Researcher: The target is Dirigent protein 15 from Arabidopsis thaliana: RHESYYGNTKPAKLNEEKVTRVRFYLHDTLSGQNPTAVRIAHANLTGGSASPVGFGSLFVIDDPLTVGPEKHSKEIGNGQGMYVSGCKDLSKFTIVMYADLAFTAGKFNGSSISIFSRNPVAEEVGEREIAIVGGRGKFRMARGFVKVKTNKIDMKTGDAVLRYDATVYHY

The starting nanobody is: EVQLVESGGGLVQPGGSLTLSCAASGFIFRNYITAWYRQAPGKKRELVAGIIGSGVKEYMDSVKGRFTISRDNAKNSVYLQMNSLRAEDTAVYYCAAKGLGRRSDGDDFDYWGQGTLVTVSS

Predicted structure:
Amino acid sequence: RHESYYGNTKPAKLNEEKVTRVRFYLHDTLSGQNPTAVRIAHANLTGGSASPVGFGSLFVIDDPLTVGPEKHSKEIGNGQGMYVSGCKDLSKFTIVMYADLAFTAGKFNGSSISIFSRNPVAEEVGEREIAIVGGRGKFRMARGFVKVKTNKIDMKTGDAVLRYDATVYHY
Amino acid sequence: EVQLVESGGGLVQPGGSLTLSCAASGFIFRNYITAWYRQAPGKKRELVAGIIGSGVKEYMDSVKGRFTISRDNAKNSVYLQMNSLRAEDTAVYYCAAKGLGRRSDGDDFDYWGQGTLVTVSS
Repeated sequence: RHESYYGNTKPAKLNEEKVTRVRFYLHDTLSGQNPTAVRIAHANLTGGSASPVGFGSLFVIDDPLTVGPEKHSKEIGNGQGMYVSGCKDLSKFTIVMYADLAFTAGKFNGSSISIFSRNPVAEEVGEREIAIVGGRGKFRMARGFVKVKTNKIDMKTGDAVLRYDATVYHY
Repeated sequence: EVQLVESGGGLVQPGGSLTLSCAASGFIFRNYITAWYRQAPGKKRELVAGIIGSGVKEYMDSVKGRFTISRDNAKNSVYLQMNSLRAEDTAVYYCAAKGLGRRSDGDDFDYWGQGTLVTVSS
């Protein structure tokens, strides 16, 4: 029968909550013939003048995740999704990030961490933070945060290596 | 109004040292990449060194080990310590700044100072 779209509601018994800490490096490459981040839309809003970093830009990413910061460090996953330039004040440039950080190696192979968060890129003093809002596989029902730090940036191209220190609460 | 004002240029002998300073105003300094560029007569302007608010640095190969970039976010200032100077370091040195936003449009900096001349000769 299909009279309802829901089953019975009952009290939950949850396993003891665990915390897992992981560190990895995300490689966001804008330049070259094989970029991992591409701008797919932008708005022409600033008084009839285009702004290269202005409000309304949308990027799609498929960024490799590695164990260490080196270009050829062991890959352990991919960060896939998008980010938008959601800030009209360029001096406070901030993106909103919608990404899944999926692991393809080690004990978390096949699991991922879900990000939907403000990422205040321009606030480089200290480590900036983004929110973990869910997960898949071993990280089902996860919550937590990631502390993000720029490890390396190419000042000409904007290509960056970002250190991600994730604190993941899950069951 | 954004302003970048360089100082500290001058005449120096080969092997000598010089410190350049750049005072910034009109923007949230800690949120910008700041850099030193130089341009010798008849040559292209080139990136010498850059630094972001957290202290991550980049140097051109020919100045590594001789030049040190630093910044003071409280004083809105960026510095270039130049040691072991050589004749080829002779150029006008420019302070520059740009936001950290993700861009695919190239390497242009948003703001530039007027420049300070460094001459290295015997």

Where is the site?

Modeller: It spans target strands bearing Phe59, Tyr83 and Ile95, and loops bearing Leu30, Phe93, Val121 and Met155. Numbering is sequential along each chain, without an antibody scheme. All structures and binding effects are computed, and none has been checked experimentally.

Researcher: What does Gly101→Leu/Arg103→Gln do in CDR3? Gly101 grazes target Val53 and Phe93, while Arg103 rests on target Pro52.

Modeller: This variant is predicted to bind more tightly and becomes the parent for further substitutions. The pose shifts: Leu101 meets target Phe59, Tyr83 and Phe93, and Gln103 hydrogen-bonds to the target backbone at Leu30 and Ala37. Covering aromatic surface and satisfying backbone groups could both help.

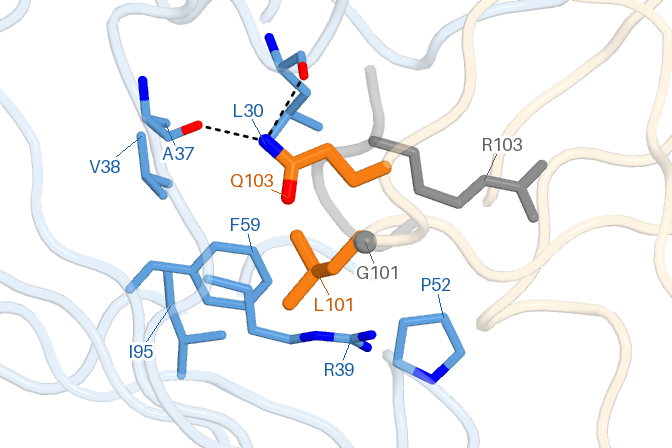
Gly101→Leu/Arg103→Gln near target Leu30, Ala37 and Phe59, with the old binder overlaid on the new pose, old side chains gray, new ones orange and target residues blue. Only one of the repeated predictions is pictured each time, with dashes for its possible hydrogen bonds; the description keeps to bonds found in a majority of the models.

Researcher: And Asn31→Trp/Ser54→Tyr? Asn31 in CDR1 contacts target Leu90 and Phe93; Ser54 in CDR2 skims the target around Ala122.

Modeller: It is expected to be a much weaker binder. Trp31 keeps those partners and adds others, and Tyr54 bonds to the target backbone at Val121, Ala122 and Val125. However, binder Ile28 and Arg30 lose contacts with target Ser91, so the added bulk may unsettle CDR1.

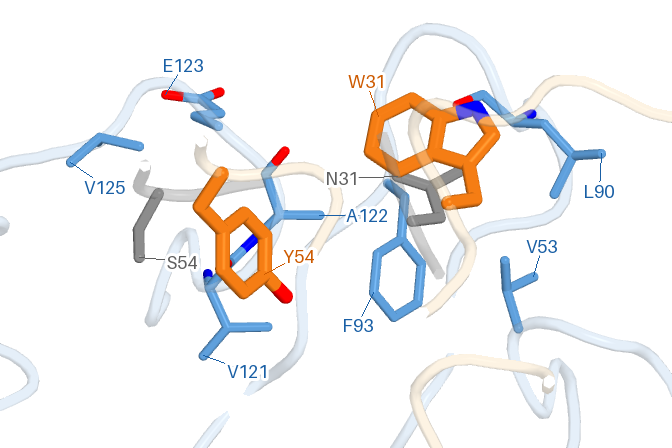
Asn31→Trp/Ser54→Tyr with target Leu90, Phe93, Val121 and Ala122.

Researcher: What about Ser54→Thr/Glu58→Ile in CDR2? Ser54 has only glancing contacts, and Glu58 lies against target Met155.

Modeller: The predicted effect is strongly negative. No reliable pose emerges, so contacts cannot explain it.

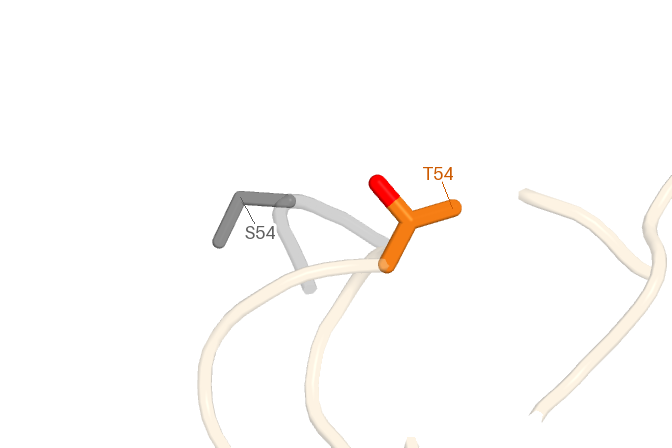
Ser54→Thr, with the old binder overlaid on the new pose.

Researcher: How does Leu101→Phe/Phe109→Tyr fare in CDR3? Leu101 sits on the target's aromatic patch, and Phe109 brushes target Met155 and Lys156.

Modeller: It is predicted to bind slightly more tightly and becomes the parent. Phe101 keeps the aromatic contacts and adds target Val53, Ile95 and Val121, while Tyr109 hydrogen-bonds to the backbone of target Met155. Fuller packing, the new hydroxyl or both may contribute.

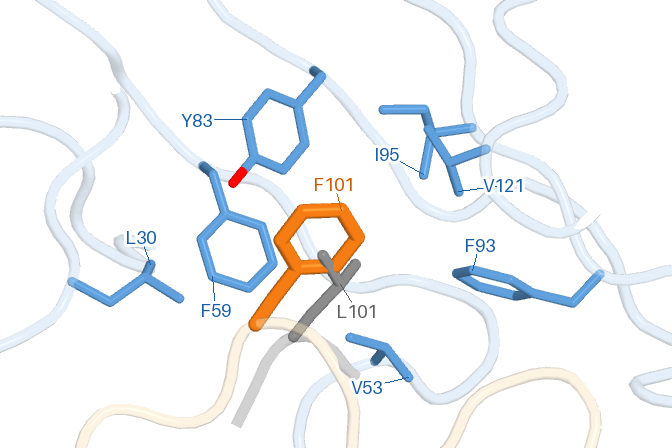
Leu101→Phe among target Phe59, Tyr83, Phe93, Ile95 and Val121.

Researcher: And Ile28→Phe in CDR1, where isoleucine leans on target Leu90 and Ser91?

Modeller: That is expected to be a weaker binder. The ring finds no new partners, and binder Arg30 trades backbone bonds to target Ser91 and Ala122 for a salt bridge with target Glu123, possibly a poor exchange.

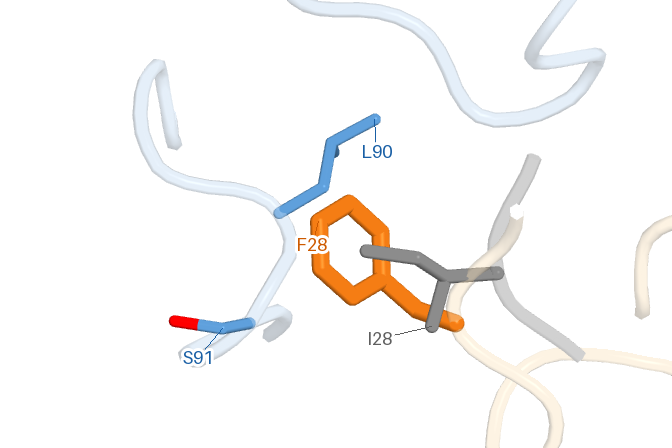
Ile28→Phe beside target Leu90 and Ser91.

Researcher: What about its neighbour, Phe29→Leu? Phe29 has no persistent target contact.

Modeller: The predicted effect is positive, making this the parent. Leu29 has no lasting contact either, but binder Asn31 regains a backbone bond to target Leu90, and framework Leu47 reaches target Met155. The benefit is probably indirect, perhaps through the shape of CDR1.

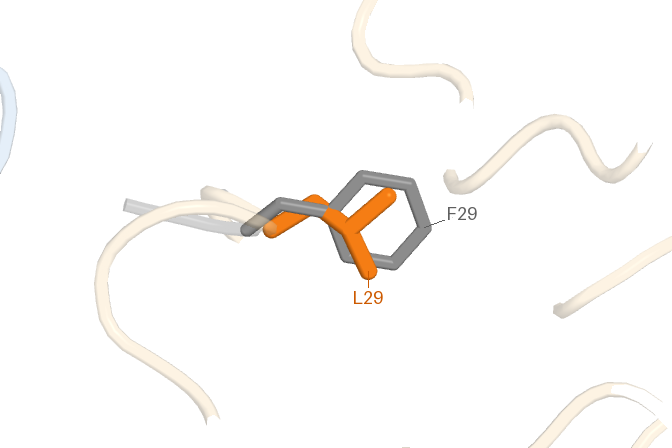
Phe29→Leu in the binder's CDR1.

Researcher: And Gly50→Leu in CDR2? The glycine hardly reaches target Met155.

Modeller: The variant is predicted to bind far more weakly and has no dependable pose. There may be no room for leucine, though contacts cannot show that.

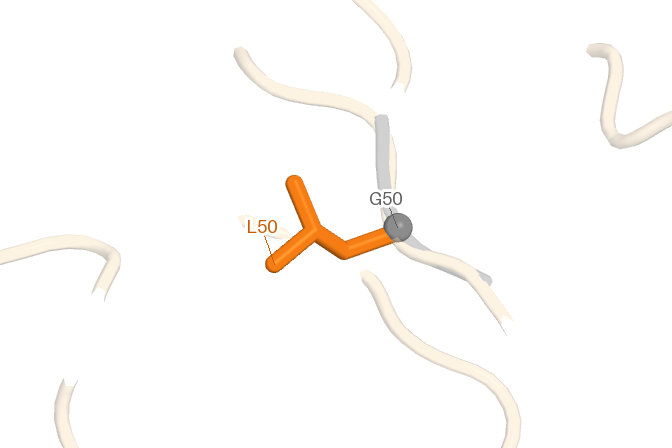
Gly50→Leu, with the old binder superimposed on the new pose.

Researcher: What of Ile28→Lys/Lys57→Ile? Ile28 touches target Leu90 and Ser91, while Lys57 in CDR2 grazes target Met155.

Modeller: A much weaker binder is expected. Lys28 keeps only Ser91, Ile57 stays peripheral, and binder Phe101 loses target Phe59. Giving up hydrophobic contact with Leu90 may matter, but the substitutions cannot be separated.

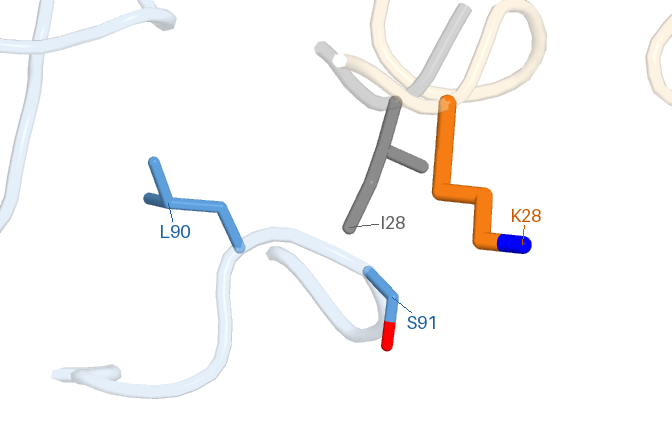
Ile28→Lys beside target Leu90 and Ser91.

Researcher: And Ile28→Thr/Arg102→Ser? Ile28 has those same partners, and Arg102 in CDR3 rests on target Pro52.

Modeller: The predicted effect is strongly negative. Ser102 still meets Pro52, but Thr28 only skims Leu90 and Ser91, and framework Arg71 loses its salt bridge to target Glu124. Looser packing is a plausible cause, though either substitution could be responsible.

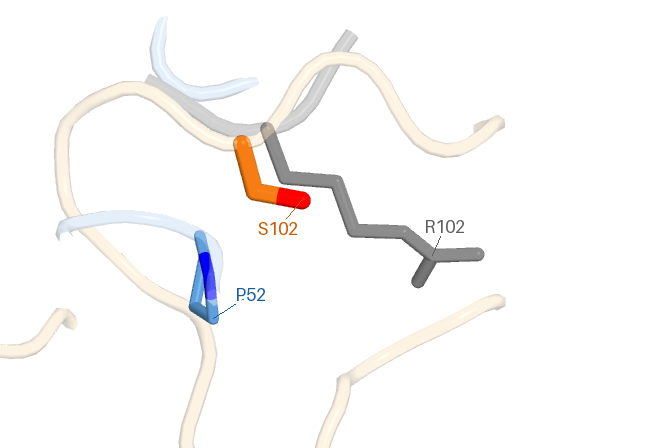
Arg102→Ser beside target Pro52.

Researcher: What happens with Gln103→Arg/Tyr109→Phe? Gln103 now bonds to the target backbone at Leu30, Ala37 and Arg39, and Tyr109 at Met155.

Modeller: Restoring these starting residues is predicted to weaken binding greatly. Arg103 bonds to the backbone of target Leu30 and Gly32 but not Ala37 or Arg39, and Phe109 has no hydroxyl to offer. This suggests the lost hydrogen bonds matter, without showing which matters most.

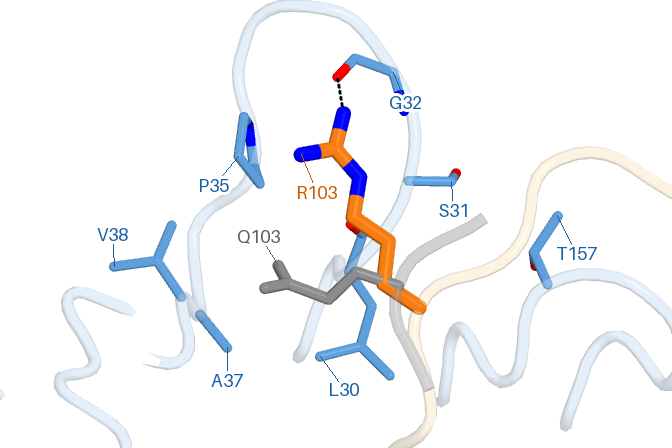
Gln103→Arg with target Leu30, Gly32 and Ala37.

Researcher: And Tyr32→Asn/Ile51→Phe? Tyr32 in CDR1 hydrogen-bonds to target Ser51 and touches target Val53; Ile51 in CDR2 brushes target Met155.

Modeller: It is expected to be a far weaker binder. Its placement is uncertain, so the loss of tyrosine's contacts and crowding by phenylalanine are only guesses at the cause.

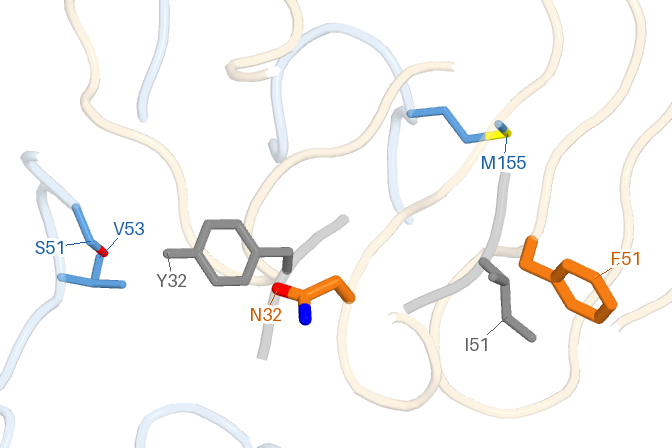
Tyr32→Asn/Ile51→Phe with target Ser51, Val53 and Met155.

Researcher: How about Gly106→Leu in CDR3? Gly106 lightly touches target Lys156 and Thr157.

Modeller: The predicted effect is strongly negative, with no trustworthy pose to interpret. Glycine permits backbone angles that leucine disfavors, and this loop may need them.

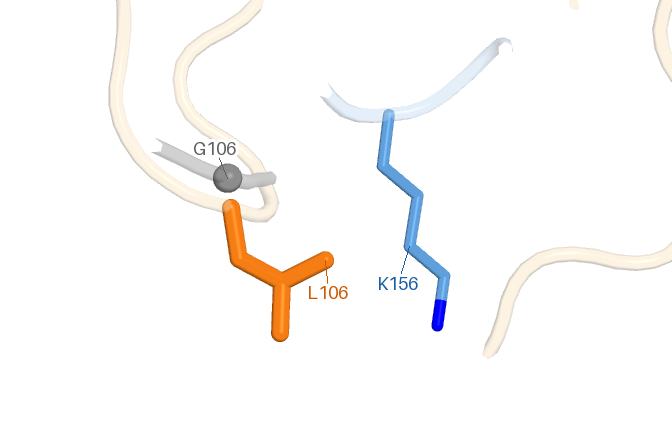
Gly106→Leu near target Lys156.

Researcher: And Asp107→Glu in CDR3, where aspartate lies against target Lys156?

Modeller: Predicted binding is essentially unchanged, so the parent stays. The longer Glu107 forms a salt bridge with Lys156, while binder Asp105 loses its backbone bond to target Gly32. The two may cancel.

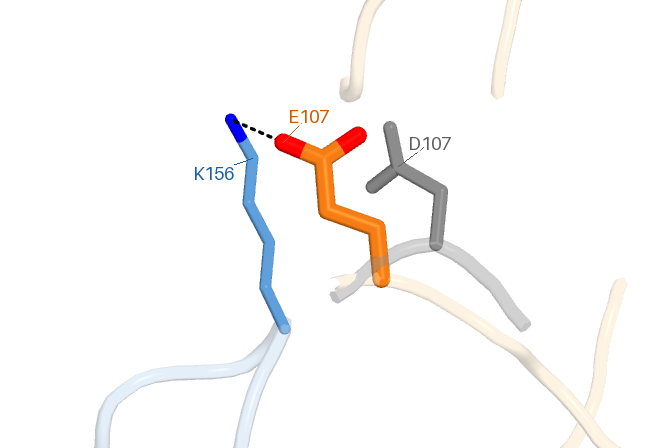
Asp107→Glu beside target Lys156.

Researcher: What does Arg102→Leu do, given arginine's contact with target Pro52?

Modeller: This variant is predicted to bind much more weakly. Leu102 meets target Arg39 instead, and binder Ile28 and Arg30 lose contacts with target Leu90 and Ser91, respectively. The disturbance seems to spread beyond CDR3.

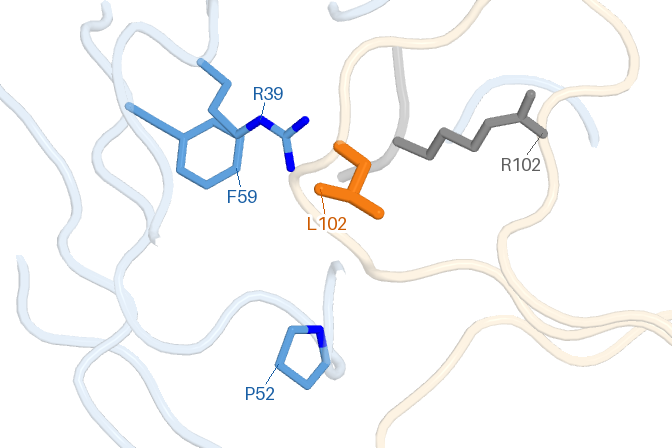
Arg102→Leu with target Arg39, Pro52 and Phe59.

Researcher: Which design comes out best overall?

Modeller: The one carrying Phe29→Leu/Gly101→Phe/Arg103→Gln/Phe109→Tyr, which has a confidently modelled interface and is expected to be a much stronger binder than the start: EVQLVESGGGLVQPGGSLTLSCAASGFILRNYITAWYRQAPGKKRELVAGIIGSGVKEYMDSVKGRFTISRDNAKNSVYLQMNSLRAEDTAVYYCAAKGLFRQSDGDDYDYWGQGTLVTVSS

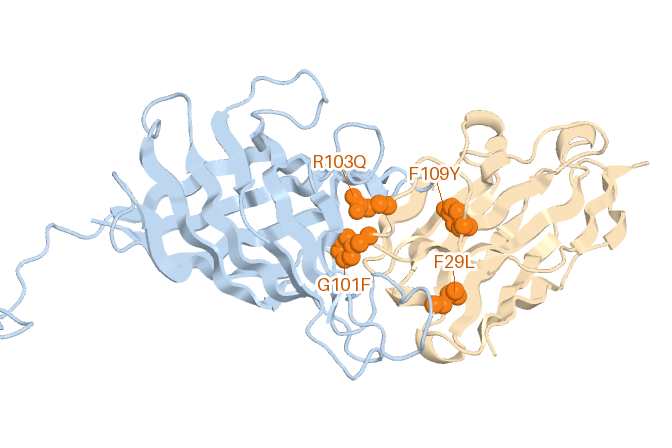
The final complex, with the target pale blue, the binder pale orange and side chains that differ from the start as orange spheres.

Researcher: So what does this target want from a binder?

Modeller: The predictions favor a large hydrophobic side chain at binder position 101, phenylalanine in the best design, against target Phe59, Tyr83, Phe93, Ile95 and Val121. Alongside it they favor side chains that hydrogen-bond to the target backbone, as Gln103 and Tyr109 do, although none of these three substitutions is assessed alone. In CDR1 they favor Ile28 against target Leu90 and Ser91, with leucine beside it at 29. The best design also keeps Arg102 on target Pro52, Tyr32 on target Ser51, and Ile33, Leu47, Ile52 and Glu58 around target Met155.

They disfavor leucine at binder positions 50, 102 and 106, phenylalanine at 28, and bulky aromatics at 31 and 54 together. Extra contacts or a new salt bridge need not improve predicted binding when existing interactions are lost in exchange.